# Fitting a nanobody to a helical face of a putative nitroreductase

How can a binder grip a surface where greasy side chains lie among charged ones? Covering the nonpolar patches also takes water away from nearby polar groups, which then need new partners. This is the problem posed by a largely helical, arginine-rich site on a putative NAD(P)H nitroreductase from Alphaproteobacteria.

Target sequence: MSNDRASELLNRQSIPPRLVGDPGPTDDDIKYMLDAAVRAPDHGAIRPWRFHVIQKQALNRLGQIFAEALHRRDKEVSNEALEKERRRPLRAPLIITVCAKIDLERVDKIPIVEQVVSAGTACQNILLAAHERGYGAMMLTGANAHDPYVKRAFGLNDSDEIVSFIYIGTPSSSYIEKERPNAQDFTKYW

Starting nanobody: QVQLQESGGGLVQAGGSLRLSCTTSGFTSDDYLSSWFRQAPGEEREFVGAIYGSTGSTDYADSVKGRFTISRDNAKNTFYLQMNSLKTEDTAVYYCAAARVRIDLDHSPSDYDYWGQGTQVTVSS

The two are predicted to dock like this:
């Protein structure tokens, strides 16, 4: 009997970008995370997930896209705020952006919420796979996940969703173990 | 419907300066990355630099950093390439190009949807 599977599930916690760094995941570990991601439940086998592996120079391009989007939202925004947006993706060596490409022709049988949930479960599988391989990770969204300019840069239209920017890297020397809610507080037995 | 037109090419002595212009029509600059490429005889088109439509952020090829500057004038629907400290190896046909901003755009010529006809720049020794 192995405790490793139960321990990984219960020990995983989000590690914010300020607490991760180099080295980023290897190509083999990225493949492992993506192999885990496509094990997500997927009603109707419609494969609504789209993954964008963003590292190195592509992190700079994502920062430029975030700054462009911010300026479009607020033409009066300061250069300091734009520079903060340009640097935002650089807080980790790897970002996996997870999108839901919504199939509107199938919604009568496969509601939009279930298509988005499938991508959300893929995100959780990435988080667990990253943790298993010794990385820290966090799902982030914010204004950029809902911005039409950012969506178009990812090849998405208005009906599609950016489910998360998952920041991934080697965790720094220490982080505080989080308190967890008691599941009984959210559970009813029938 | 989208059109780009270069101007300002010509003959210049090494060490000199030249400014190219690209006049655009048929799109809003906010959605597009506007770029300069060049092509010497017998070579592939080479990325020179780019400018973002909204922020005016720029990116340059290593071979031209510090010597070339991209700018734009949205009121004139024009972006520019200011070339200083020109070398004979800068001799090429210069093209302006545009593409919608995408995360997977890596400045290869195949990533760009719209092109000008080109303008010759010749740098003599």

All structures and all shifts in binding described here are computed, and none has been checked by experiment. Each mutant is built on the current lead and compared with it, beginning with the starting nanobody. Numbering is sequential along each chain and follows no antibody scheme.

## The CDR1 and CDR2 side

What does Asp31Arg do, given that this CDR1 aspartate forms salt bridges with the target's Arg72 and Arg152?

The predicted effect is strongly negative, and the starting design stays. The mutant cannot be placed reliably on the target, but the likely trouble is that a positive side chain turns two attractions into repulsions.

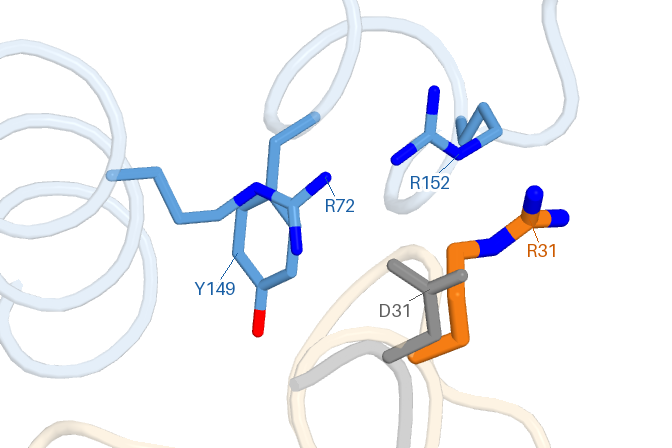
Asp31Arg is overlaid on the earlier design's pose near target Arg72, Tyr149 and Arg152, with the old side chain gray, the new one orange and target residues blue. Here and below, any dashes link polar atoms that lie close in one sampled model; the description keeps to bonds found in a majority of the models.

In CDR2, Ser57 hydrogen-bonds to the target's Gln64 and Arg86. How does Ser57Gly fare?

It ranks better and becomes the current lead. Glycine only grazes those two residues, while the binder's Thr55 gains a hydrogen bond to target Arg86. Removing the side chain may let the loop settle so that threonine takes over this partner.

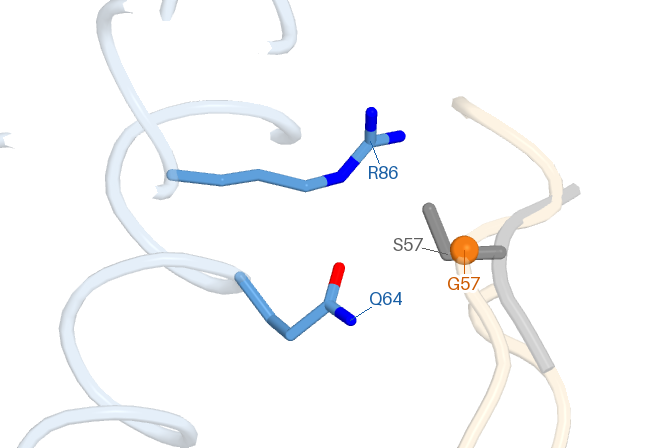
Ser57Gly is shown with target Gln64 and Arg86.

## CDR3 and CDR2 around the target's Arg61

The backbone of CDR3's Leu105 hydrogen-bonds to target Arg61, while nearby His107 has no lasting contact with the target. What follows from Leu105Asn/His107Gly?

This mutant is expected to be a stronger binder, and both edits are carried forward. Asn105 keeps the backbone bond and Gly107 finds no steady partner, so the contacts do not explain the gain.

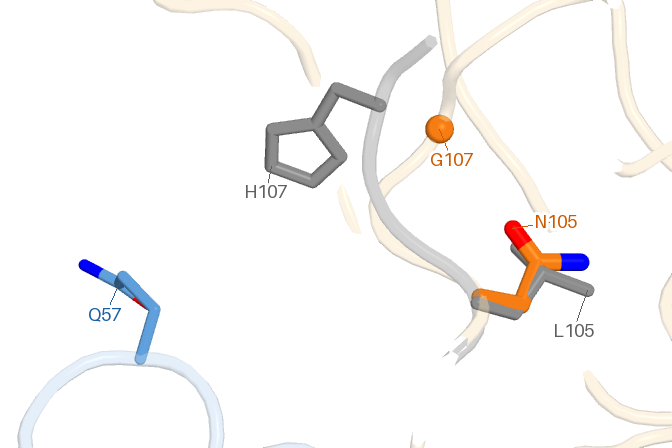
Leu105Asn/His107Gly is shown with target Gln57.

The binder's Tyr52, in CDR2, rests against target Gln64 and Glu68. Its Gly57 skims target Gln64 and Arg86, and its Asp106, in CDR3, brushes target Arg61. Where does Tyr52Trp/Gly57Ser/Asp106Gly rank?

It ranks far worse and is dropped. Trp52 lies against target Arg61, Gln64 and Ile65, while Ser57 and Gly106 make only glancing contact. Hydrogen bonds appear elsewhere, but the binder's Thr55 loses its packing against target Ala67, Glu68 and Leu82. Together, the edits may unseat that part of CDR2.

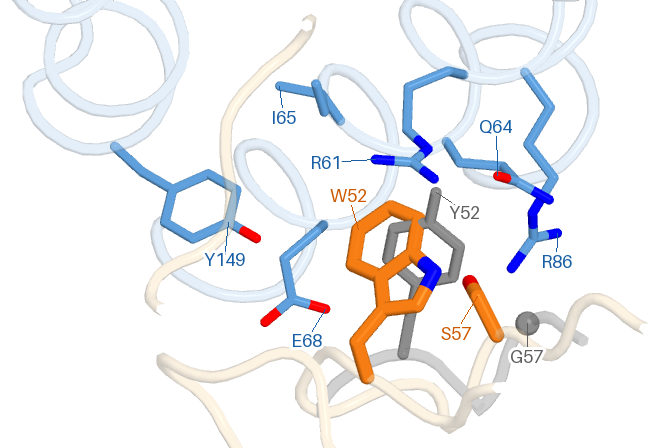
Tyr52Trp and Gly57Ser are shown with target Arg61, Gln64, Ile65, Glu68, Arg86 and Tyr149.

What happens when Asp106Trp replaces the aspartate that brushes target Arg61?

The edit is expected to reduce affinity and is not kept. Tryptophan does settle against Arg61, but perhaps this contact cannot repay the cost of fitting a bulky ring at the rim of the site.

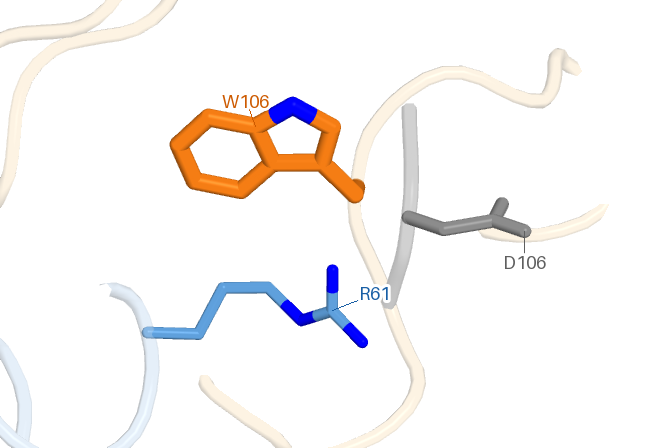
Asp106Trp is shown beside target Arg61.

## Across the three loops

The binder's Asp31 now pairs with target Arg72. In CDR2, Gly53 lightly meets target Glu68, and Ser54 hydrogen-bonds to target His71 and, through its backbone, to Glu68. What is the effect of Asp31Asn/Gly53Ala/Ser54Arg?

The combination is predicted to be very harmful and is discarded. Its binding geometry is uncertain. Removing a negative charge and adding a positive one probably suits this basic surface poorly, though alanine could also crowd the loop.

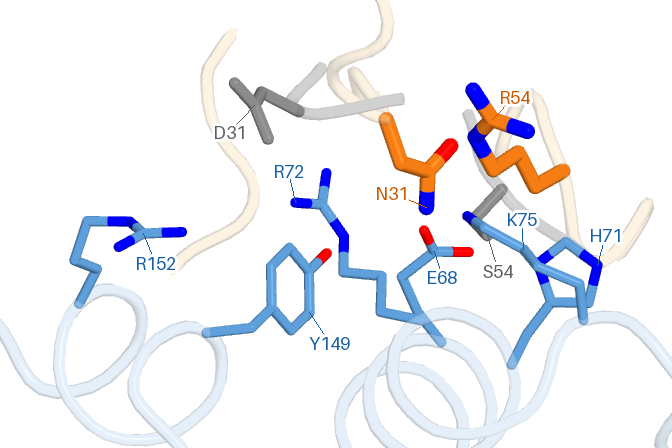
Ser54Arg and Asp31Asn are shown with target Glu68, His71, Arg72, Lys75, Tyr149 and Arg152.

CDR2's Thr58 just reaches target Gln64, CDR3's Arg102 grazes target Ile65 and Ala153, and the backbone of Asn105 bonds to target Arg61. How does Thr58Tyr/Arg102Ser/Asn105Asp compare with the current lead?

It is expected to be a much weaker binder, so the lead stands. With no dependable model of the complex, the loss cannot be traced to any one edit.

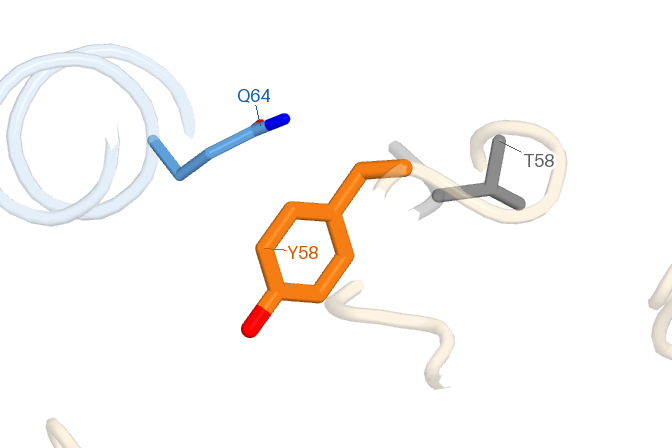
Thr58Tyr is overlaid on the earlier design's pose beside target Gln64.

Ser34 in CDR1 makes no sustained contact with the target. What does Ser34Lys bring?

The predicted effect is negative, and serine stays. Lysine has no steady target partner either, and although the binder's Ser54 gains a hydrogen bond to target Glu68, the contacts leave the decline unexplained.

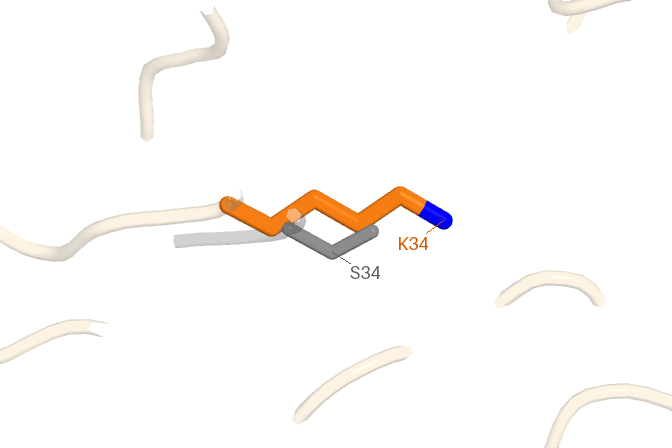
Ser34Lys is shown, with no target residue near enough to draw.

CDR1's Asp30 forms a salt bridge with target Lys75 and a backbone hydrogen bond to target Arg72. The binder's Tyr52 lies against target Gln64 and Glu68, and its Arg102 skims target Ile65 and Ala153. What comes of Asp30Trp/Tyr52Asn/Arg102Leu?

This mutant ranks far worse and is set aside. No trustworthy placement emerges. Giving up both a charge pair and the tyrosine's packing surface is a plausible cause.

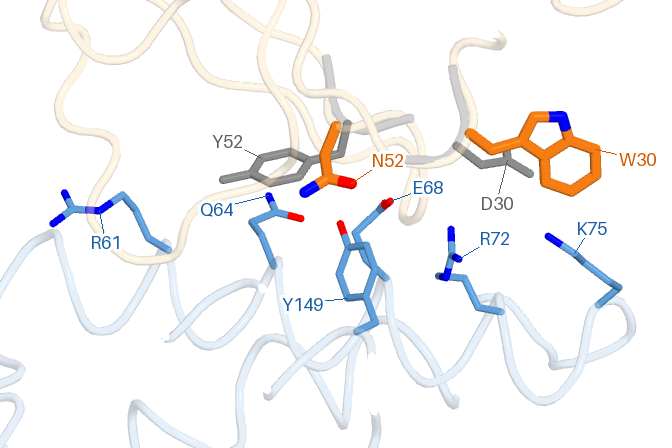
Asp30Trp and Tyr52Asn are overlaid on the earlier design's pose with target Arg61, Gln64, Glu68, Arg72, Lys75 and Tyr149.

Gly107 in CDR3 has no regular partner on the target. What happens when Gly107His restores the starting residue?

The reversal is predicted to be harmful, so glycine remains. Histidine makes no lasting target contact, though the binder's Ser54 gains a hydrogen bond to target Glu68. This single edit suggests that glycine contributed to the earlier paired gain, perhaps by allowing a favorable bend in CDR3.

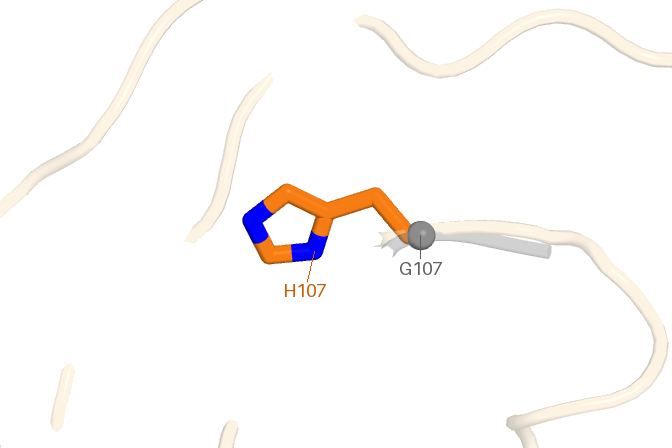
Gly107His is shown, with no target residue within drawing range.

The binder's Gly57 grazes target Gln64 and Arg86. In CDR3, Ala99 has no steady target contact, and Asn105 bonds through its backbone to target Arg61. How does Gly57Ser/Ala99Gly/Asn105Leu fare?

It ranks worse, and none of its edits is kept. Gly99 still lacks a partner, and Leu105 retains the backbone bond. Ser57 regains its hydrogen bonds as Thr55 loses its own to target Arg86, and the binder's Arg100 comes near the like charge of target Arg152. Either shift could contribute to the decline.

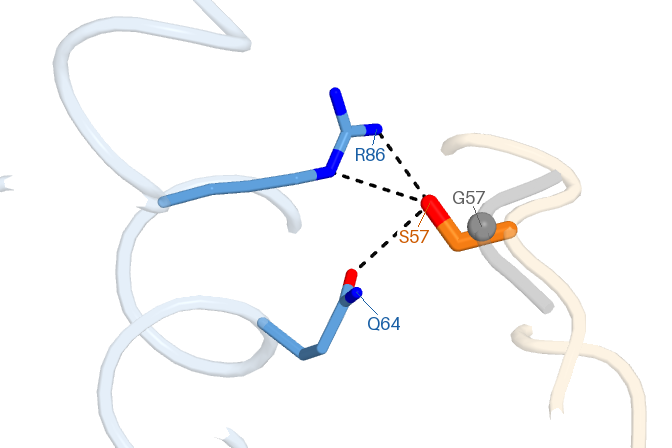
Gly57Ser is shown with target Gln64 and Arg86.

What does Tyr52Trp do alone, replacing the ring that rests on target Gln64 and Glu68?

A weaker binder is expected, and tyrosine stays. Tryptophan keeps both contacts and adds target Ile65, so the larger ring may touch more while fitting less comfortably. The loss is smaller than with Tyr52Trp/Gly57Ser/Asp106Gly, suggesting that the accompanying edits added harm there.

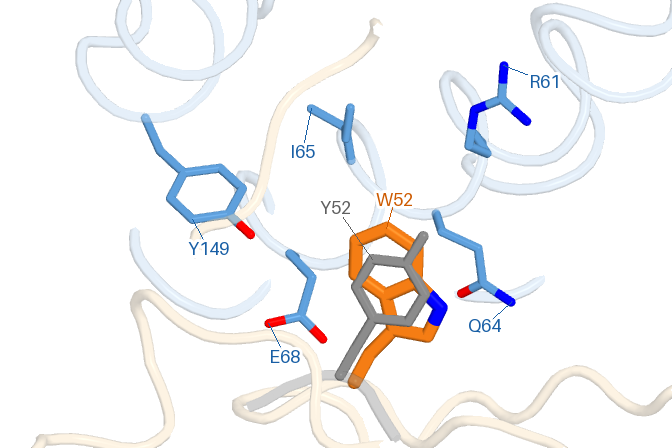
Tyr52Trp is shown with target Arg61, Gln64, Ile65, Glu68 and Tyr149.

Neither Tyr32 nor Ser34 in CDR1 steadily touches the target, and Gly57 only brushes target Gln64 and Arg86. What is predicted for Tyr32Phe/Ser34Thr/Gly57Ser?

These edits are expected to reduce affinity sharply and are rejected. The complex cannot be modelled with confidence. Serine at 57 has already compared poorly with glycine, and the CDR1 edits might also disturb the nanobody's own packing.

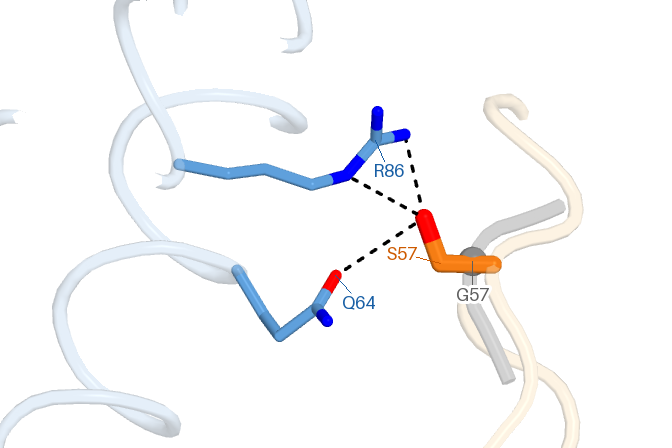
Gly57Ser is shown beside target Gln64 and Arg86.

## The CDR2 tip and the CDR3 hydrophobic contacts

The binder's Ser54 hydrogen-bonds to target His71 and, by its backbone, to target Glu68. Its Ser34 has no steady target contact, and its Asp106 just reaches target Arg61. Where does Ser34Lys/Ser54Trp/Asp106Gln rank?

It ranks better, and all three edits enter the current lead. Trp54 keeps the backbone bond and spreads across target Glu68, His71, Arg72, Lys75 and Tyr149, while Lys34 and Gln106 add no contacts. A broad ring suits aromatic neighbors and the carbon stems of charged side chains. That packing may explain the gain, especially as Ser34Lys alone ranked worse, but no mutant isolates it.

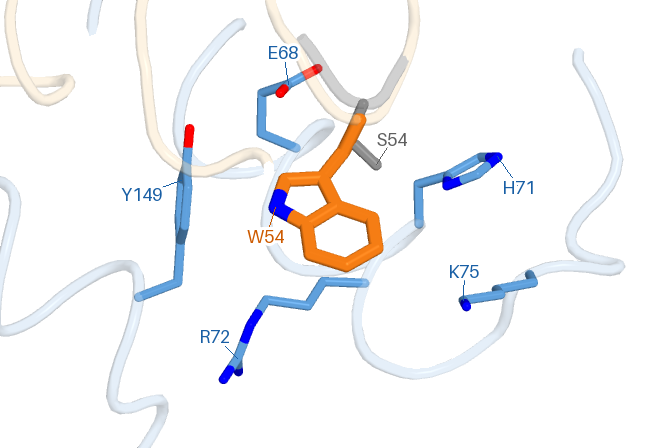
Ser54Trp is shown with target Glu68, His71, Arg72, Lys75 and Tyr149.

CDR3's Ile103 nestles among target Ile54, Arg61, Leu62, Ile65 and Phe154, with backbone hydrogen bonds to target Arg61 and Ala153. Its neighbor Arg102 skims target Ile65, Arg152, Ala153 and Gly155, and the binder's Gln106 grazes target Arg61. What does Arg102Asn/Ile103Val/Gln106Glu do?

The predicted effect is strongly negative, leaving the lead unchanged. No reliable structure is available. Valine, one carbon smaller, may underfill the hydrophobic pocket, though the two charge changes could matter too.

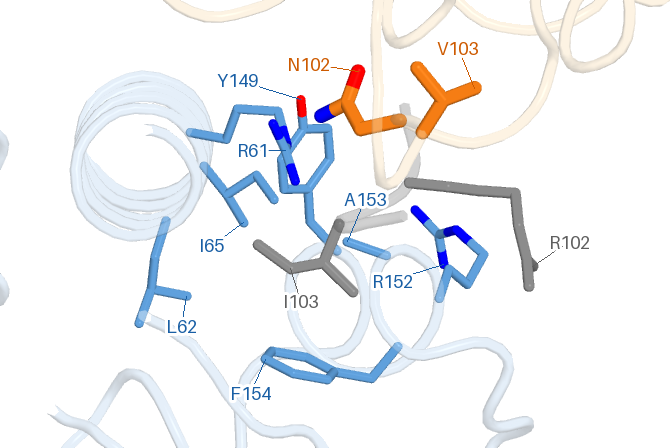
Ile103Val and Arg102Asn are overlaid on the earlier design's pose with target Arg61, Leu62, Ile65, Tyr149, Arg152, Ala153 and Phe154.

The binder's Thr55 fits against target Ala67, Glu68, His71 and Leu82 and hydrogen-bonds to target Glu68 and Arg86. CDR3's Val101 leans on target Ile65 and Tyr149. How does Thr55His/Val101Leu fare?

The pair is predicted to be very harmful and is not adopted. Its placement is unresolved, but both replacements are larger and may overfill snug spaces. Histidine also lacks threonine's hydroxyl group.

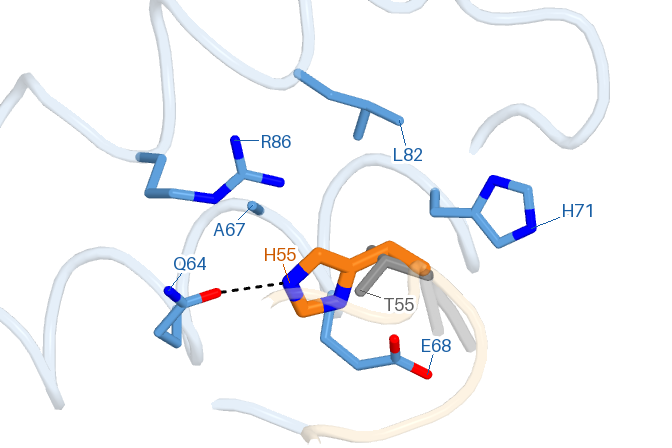
Thr55His is shown with target Gln64, Ala67, Glu68, His71, Leu82 and Arg86.

## The whole interface

The best design carries Ser34Lys/Ser54Trp/Ser57Gly/Leu105Asn/Asp106Gln/His107Gly. It ranks far better than the start, and its interface is predicted with moderate confidence.

Final sequence: QVQLQESGGGLVQAGGSLRLSCTTSGFTSDDYLKSWFRQAPGEEREFVGAIYGWTGGTDYADSVKGRFTISRDNAKNTFYLQMNSLKTEDTAVYYCAAARVRIDNQGSPSDYDYWGQGTQVTVSS

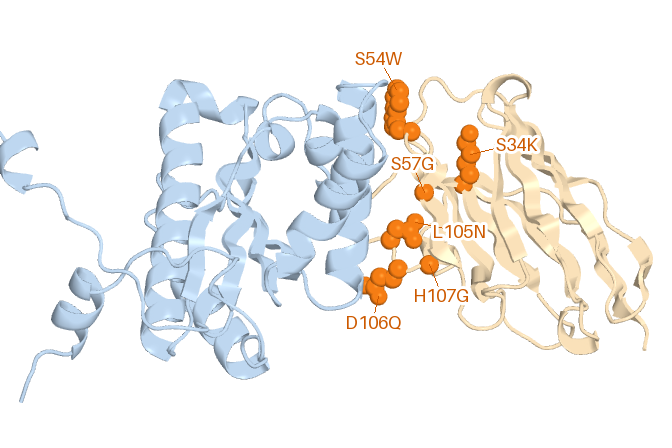
The final complex is shown with the target pale blue, the binder pale orange and side chains that differ from the start as orange spheres.

The predictions favor a binder with compact, branched hydrophobic residues in CDR3: Val101 against target Ile65 and Tyr149, and Ile103 in the neighboring pocket, supported by backbone hydrogen bonds from positions 103 and 105. In CDR2 they favor tyrosine over tryptophan at 52, and the best model has a broad aromatic ring at 54 and a small hydrogen-bonding threonine at 55. CDR1 does best with an acidic residue at 31, facing target Arg152. Glycine is preferred at binder positions 57 and 107, possibly for loop shape. The evidence for positions 54, 55, 101, 103 and 105 is less direct, since they change only in combinations.

The predictions argue against a positive charge at binder position 31, tryptophan at 52 or 106 and, more tentatively, resizing the closely fitted side chains at 55, 101 and 103.